# Substitutions in a minibinder against a TipAS domain protein

The target was a bacterial TipAS antibiotic-recognition domain-containing protein.

Target sequence: MLSLEGRDMMTAEATNDAEARVKAASTHLYEAMTHHFGPLDLGAHQPIVRAISEYAQRNREHDDAGIQQASAHVYEALSRHFGPLDLAANDPLVKALAEYGDACRAAGLKA

Starting binder: MSEEEKRDTLDVYSDLVDRLEEFLKNFPPGSPERRRIAQKAHLFFMGVVAPLVGPTDERFIRIGAKYAALI

Computed backbone of the complex, before any changes:
Amino acid sequence: MLSLEGRDMMTAEATNDAEARVKAASTHLYEAMTHHFGPLDLGAHQPIVRAISEYAQRNREHDDAGIQQASAHVYEALSRHFGPLDLAANDPLVKALAEYGDACRAAGLKA
Amino acid sequence: MSEEEKRDTLDVYSDLVDRLEEFLKNFPPGSPERRRIAQKAHLFFMGVVAPLVGPTDERFIRIGAKYAALI
Repeated sequence: MLSLEGRDMMTAEATNDAEARVKAASTHLYEAMTHHFGPLDLGAHQPIVRAISEYAQRNREHDDAGIQQASAHVYEALSRHFGPLDLAANDPLVKALAEYGDACRAAGLKA
Repeated sequence: MSEEEKRDTLDVYSDLVDRLEEFLKNFPPGSPERRRIAQKAHLFFMGVVAPLVGPTDERFIRIGAKYAALI
């Protein structure tokens, strides 16, 4: 089932428009992230990739204490790489986040 | 990055967004602090996962919608 579709009482044209709006908003948000941080190359994000792998392993083992530690490591690695996010109310990133949320709500996502 | 690693990353973020939702219950609905935490987590998700699967991937968008609902 496509999570982008609110299938209850929509026309096919309205459904396609809502899905296209979500994809456009997602693309614009990603482009805004890239503009703010420069090219996002996960090959250079080894600590982040390692932390995610540790989380996945602890999750498979159902190790609650290990999962909490791995989660902290993921967020620490993200904060180190991306730095403090200074999100003023009129920041292009904040606007792109809001448009993405609006598009998702119009498409009926997250019911 | 292998397809298995991409799937693991999506699985991790599906789990992380659910844990974030539970954590945010510690903040009043509509509070600026709750909003800031959710926005930051959404941007972190975007920065890690969008390069791996593309910003139009259906599972990526589904997880992103969960993040957006927390803001």

All structures and binding changes described here were predicted by computation, not observed in experiments.

## Step 1: L43W + A69W

L43W + A69W gave a poorer predicted binder than the starting design, which remained the baseline. On binder helix 2, L43 had nestled among target M33, L85, L87, L93 and L97, while A69 on helix 3 had no stable contact. The variant could not be placed reliably. Tryptophan may have overfilled the leucine's pocket, but neither substitution was tested alone.

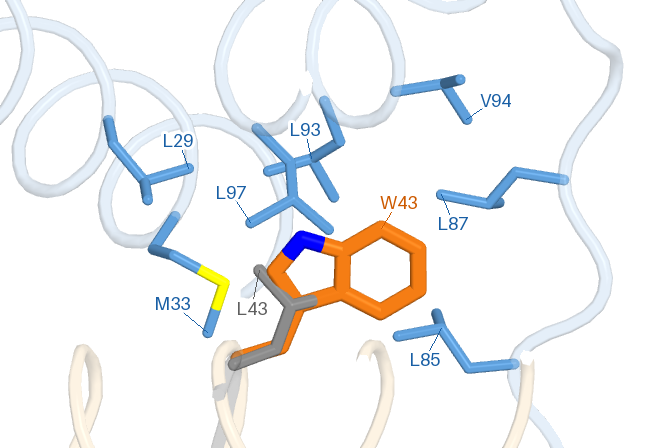
L43W near target M33, L85, L93 and L97, with the old side chain gray, the new one orange and target residues blue. The close-ups each come from a single predicted structure, whose polar contacts are dashed; the text counts only contacts that most of the models share.

## Step 2: G47M + R62S

G47M + R62S left predicted binding about the same and was not kept. Binder G47, on helix 2, had only grazed the target, whereas methionine reached target M33, F37 and F82. Binder position 62 made no lasting contact either way. There seemed to be room for a flexible nonpolar side chain at 47.

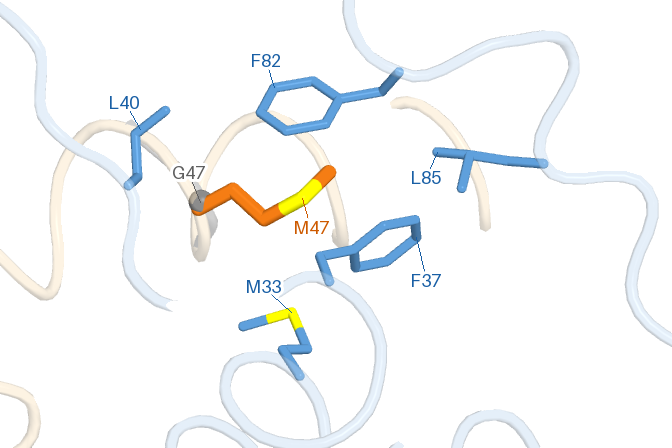
G47M among target M33, F37, L40 and F82.

## Step 3: D15Y + Q39M + F44I

D15Y + Q39M + F44I was predicted to impair binding and was dropped. Binder D15 had hydrogen-bonded to target Y55, Q39 had lain against target L97, and F44 had met target Y75, L78, F82 and L85. With no dependable model of the new complex, the loss could not be traced to one site.

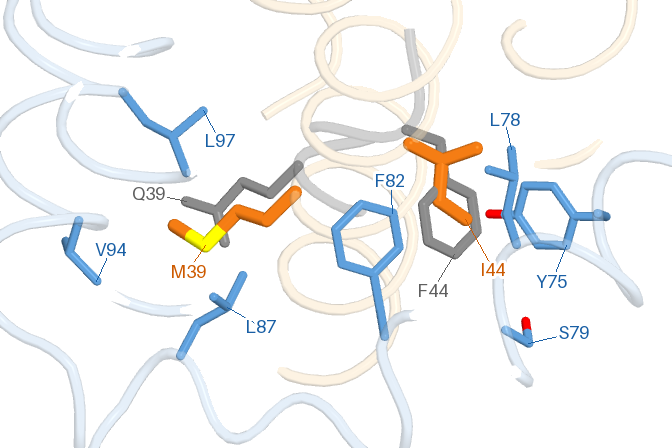
F44I and Q39M with target Y75, L78, F82 and L97.

## Step 4: A68F

With A68F the modelled interaction got weaker, so alanine stayed. A68, on binder helix 3, had rested against target Y100. The variant's binding position was uncertain, but a phenyl ring may have been too bulky where a methyl group allowed close approach.

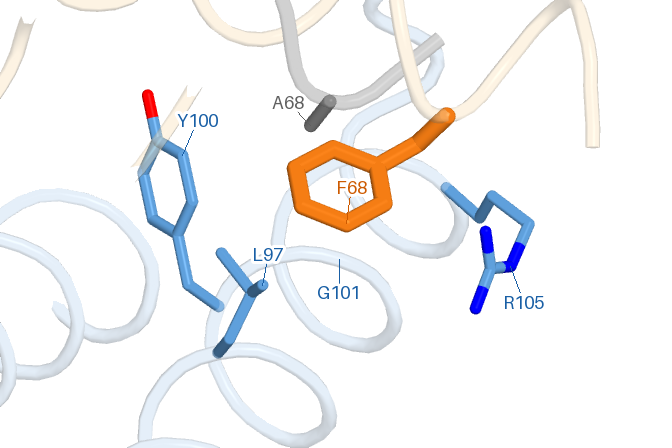
A68F beside target L97, Y100 and G101.

## Step 5: Q39I + T56I + I61L

Q39I + T56I + I61L made a better predicted binder and became the baseline. Binder I39 still met target L97, and loop residue I56 still met target K23. Binder L61 kept its contact with target V22 and its backbone hydrogen bond to target Y100, and now leaned on that tyrosine instead of K23. Binder P51 and R62 picked up target L40 and L109, respectively. Added nonpolar surface plausibly helped, though no single substitution could be credited.

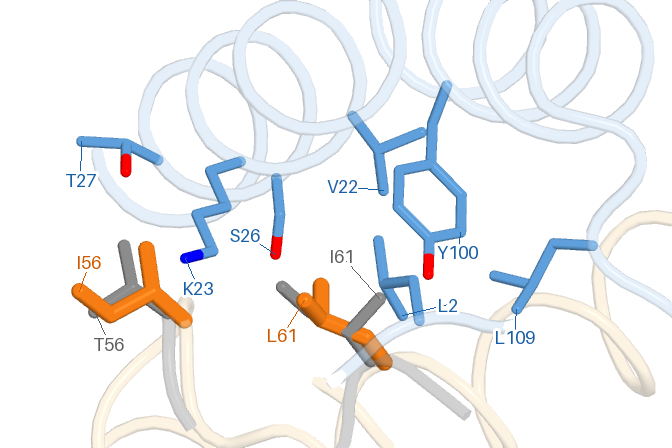
I61L and T56I near target V22, K23 and Y100.

## Step 6: F44E

F44E was predicted to improve binding and was carried forward. On binder helix 2, glutamate retained the ring's contacts with target L78 and F82 but not Y75 and L85. Nearby, binder K40 gained a hydrogen bond to target S79 and contact with P84, while binder R19 and L43 lost target I67 and L85, respectively. Glutamate's methylenes may have supplied enough packing while its charge helped orient K40, one helical turn away.

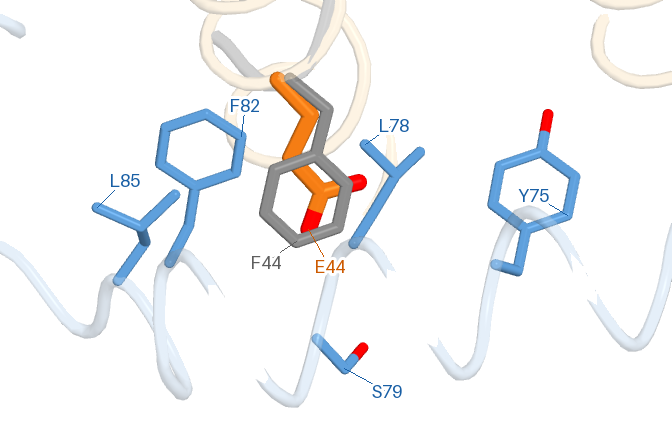
F44E with target Y75, L78, S79 and F82.

## Step 7: G47S

G47S produced a far poorer predicted binder and was rejected. Binder G47 had sat at the edge of target M33, L40 and F82, and the serine variant had no trustworthy placement. Since methionine had been tolerated on an earlier baseline, size alone seemed an unlikely cause. Burying a hydroxyl among nonpolar groups was more plausible.

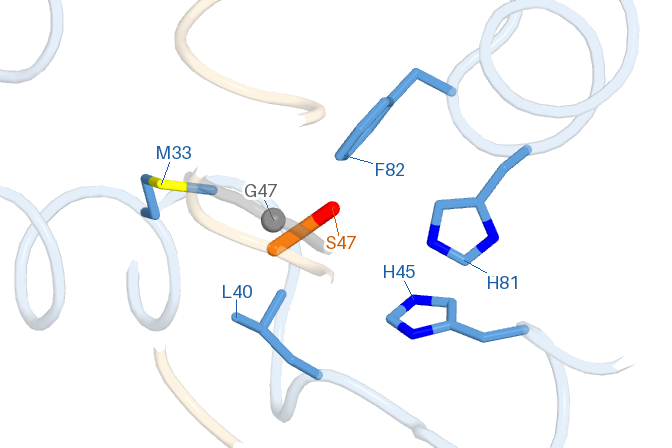
G47S near target M33, L40 and F82.

## Step 8: P51V

P51V made the modelled interaction much weaker, and proline was retained. Valine kept this helix 2 position's contacts with target Y30 and L40 and added L42. Elsewhere, binder M46 left target Y30 and M33 for Y100, and binder F45 reached target V74 and L78. Proline may have maintained a backbone shape that seated the whole helix.

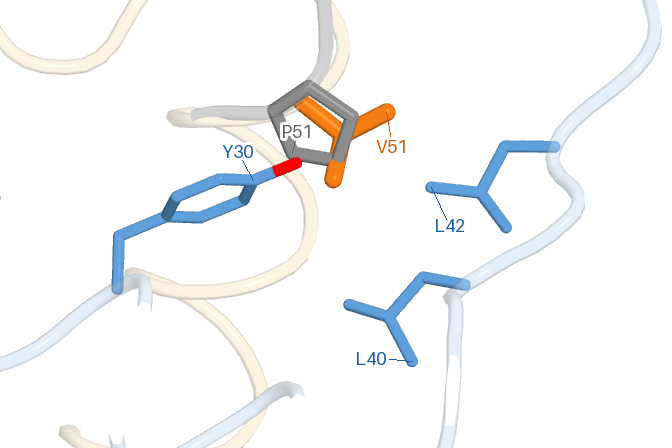
P51V against target Y30, L40 and L42.

## Step 9: M46F + E58I

M46F + E58I scored above the baseline in predicted binding and replaced it. Like methionine, binder F46 met target L29 and Y30, but it reached S26 instead of M33. I58 on binder helix 3 only brushed target L109, and some contacts went, including binder A65's backbone hydrogen bond to target Y100. Aromatic packing at 46 was a reasonable explanation, although it was never isolated.

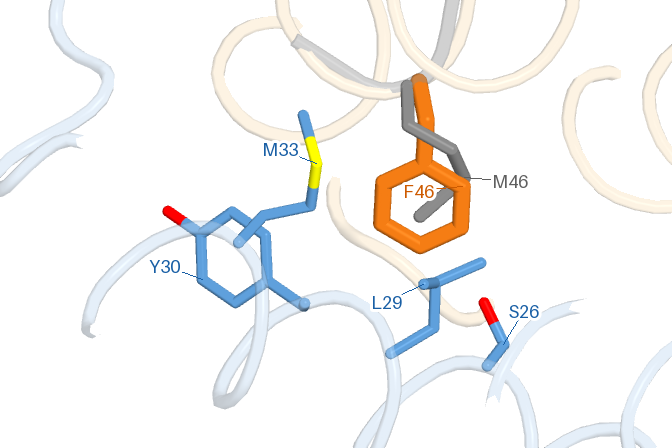
M46F among target S26, L29, Y30 and M33.

## Step 10: D15M + L61S + R62G

D15M + L61S + R62G was predicted to impair binding severely and was discarded. Binder M15 touched target Y55 and N59 without aspartate's hydrogen bond. Binder S61 lost target V22 and nearly all contact with Y100, and binder G62 lost target L109. Stripping side chains from helix 3 probably cost packing, and glycine may also have loosened the helix.

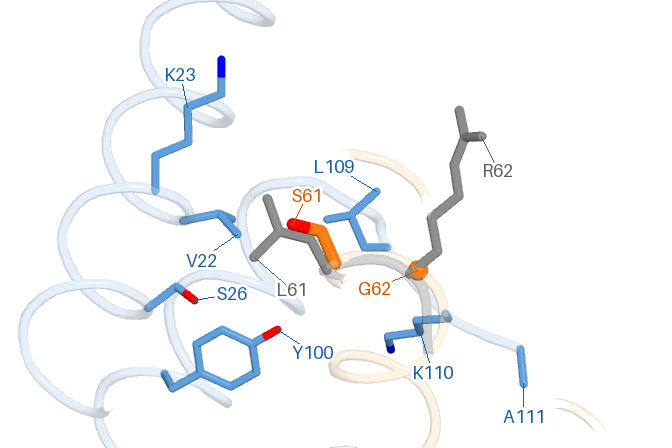
L61S and R62G near target V22, Y100 and L109.

## Step 11: Y13V + R19Y + F46I

Y13V + R19Y + F46I scored far below the baseline in predicted binding and was set aside. Binder V13 lost tyrosine's faint contacts, while Y19 preserved a hydrogen bond to target Y55 and added target I67. Binder I46 met target L29, Y30 and M33, but binder K40 and V48 lost target S79 and F82, respectively. Smaller, β-branched residues at 13 and 46 may have fitted poorly, though the contacts did not single out a cause.

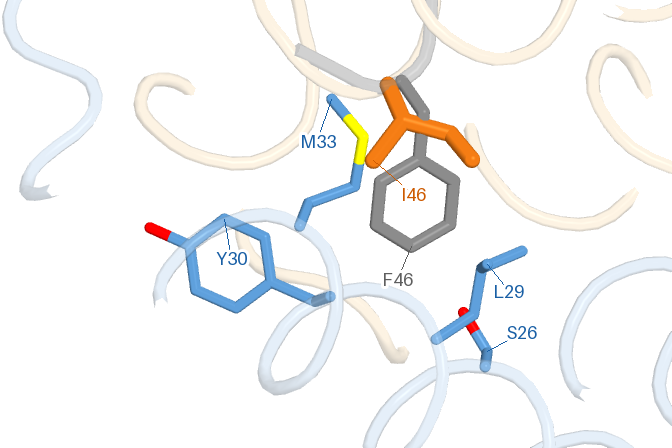
F46I with target S26, L29, Y30 and M33.

## Step 12: L16Y + P51I

The modelled interaction got much weaker with L16Y + P51I, leaving the baseline unchanged. On binder helix 1, residue 16 moved from target Y55 to Y75. Binder I51 met target Y30, L40 and L42, as valine had, and binder K40 lost its hydrogen bond to target S79. The resemblance to P51V suggested a cost of removing proline, though tyrosine could have contributed.

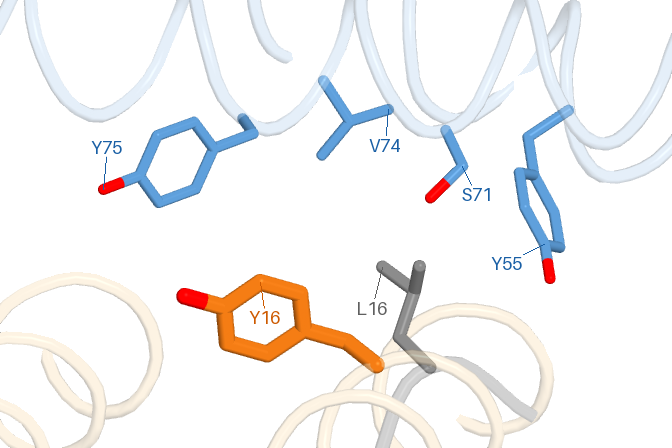
L16Y near target Y55, S71 and Y75.

## Step 13: Y13F + I58L + F60V

Y13F + I58L + F60V yielded a better predicted binder, which became the baseline. Binder F13 settled against target I52 and L78, which tyrosine had only skimmed. Binder L16 gained target Y75, and F46 exchanged target S26 for M33. Binder positions 58 and 60 had little or no contact before or after. Losing the hydroxyl may have suited the ring to its nonpolar neighbors, but indirect help from the other substitutions remained possible.

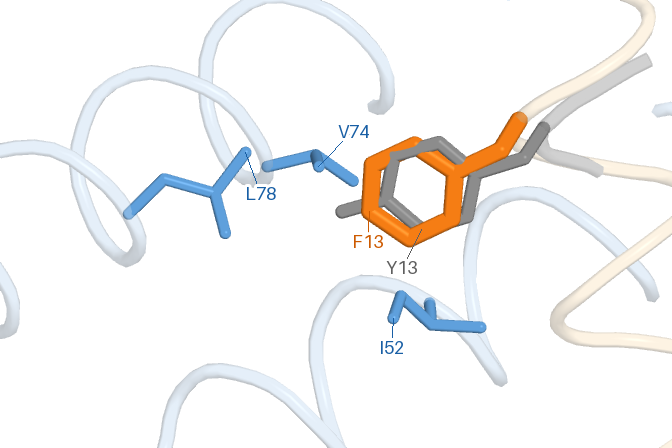
Y13F beside target I52, V74 and L78.

## Step 14: L16I + I39W + L61V

L16I + I39W + L61V sharply impaired predicted binding and was not adopted. Binder W39 spread beyond target V94 and L97 onto L87, A88 and A89. However, binder I16 lost target Y55, and V61 gained target C104 but gave up its packing and backbone hydrogen bond with target Y100. Binder H42 also lost that tyrosine. These losses may have outweighed tryptophan's wider reach.

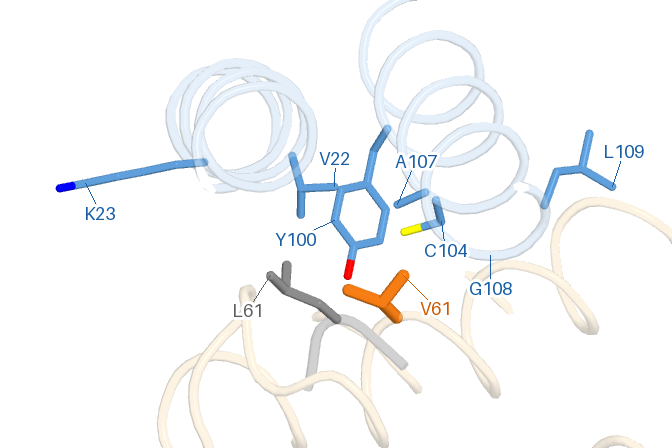
L61V with target V22, Y100 and C104.

## Step 15: D15S

D15S scored about level with the baseline in predicted binding, and aspartate stayed. Binder D15 by now lay against target Y55 without a hydrogen bond. Serine kept the contact and restored the bond, suggesting that neither this bond nor the negative charge was decisive.

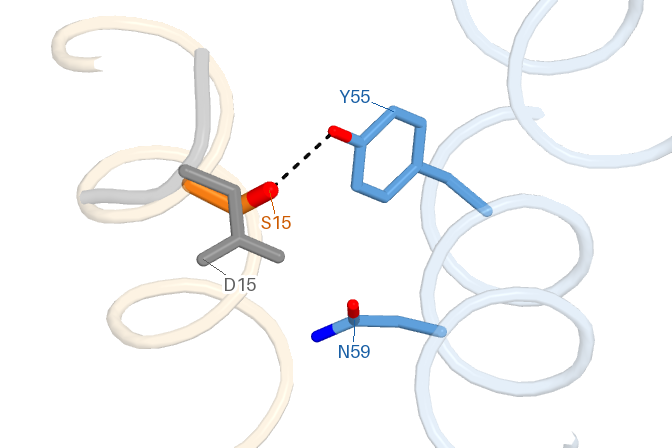
D15S beside target Y55 and N59.

## Step 16: D8E + G47S + P51K

D8E + G47S + P51K was a much poorer predicted binder and was dropped. Binder E8 preserved the salt bridge to target R60, S47 met target F82, and K51 hydrogen-bonded to the backbone of target L40. Binder V48 lost target F82. Serine at 47 and loss of proline at 51 had each been damaging alone, making them likelier causes than D8E.

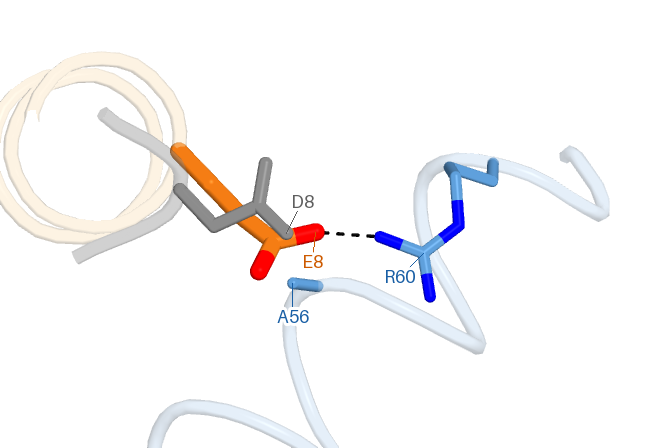
D8E with target A56 and R60.

## Step 17: R19F

R19F greatly weakened the modelled interaction and was rejected. On binder helix 1, R19 had only marginal contact with target Y55 and I67, and the variant could not be positioned with confidence. The contacts did not explain so large a loss, though this site may favor a flexible, charged side chain.

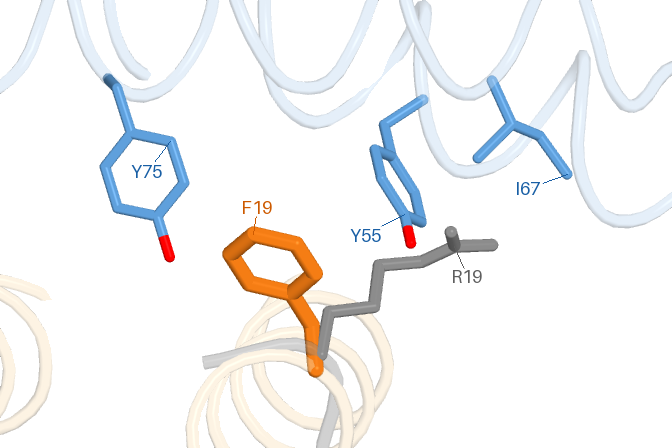
R19F laid onto the earlier design's pose, near target Y55, I67 and Y75.

## The final design

The best design came from step 13 and carried Y13F + Q39I + F44E + M46F + T56I + E58L + F60V + I61L. It was a far better predicted binder than the start, with a confidently modelled interface.

Final binder: MSEEEKRDTLDVFSDLVDRLEEFLKNFPPGSPERRRIAIKAHLEFFGVVAPLVGPIDLRVLRIGAKYAALI

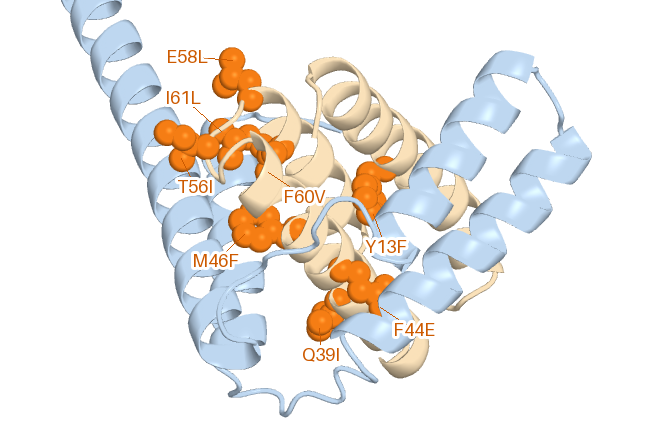
The final complex, with the target pale blue, the binder pale orange and side chains that differ from the start as orange spheres.

## What the predictions favored

On binder helix 1, the predictions favored nonpolar V12, F13 and L16 against the target surface formed by I52, Y55, Y75 and L78. An acidic residue at binder position 8 paired with target R60, and position 15 accepted aspartate or serine.

On helix 2, binder I39, H42 and L43 gathered around target L97, while binder F46 covered target L29, Y30 and M33. Glutamate was preferred to phenylalanine at binder position 44, the only gain isolated to one substitution. Further along, binder P55 made a backbone hydrogen bond to target S26, and a leucine at 61 and a small alanine at 68 flanked target Y100.

The clearest things to avoid in the binder were serine at 47, replacing P51, and phenylalanine at 19 or 68. Tryptophan at 39 or 43 and smaller residues at 61 were also suspect, though tested only in combinations. Extra contacts alone did not ensure better predicted binding, which seemed to depend more on preserving the fit of the surrounding helices.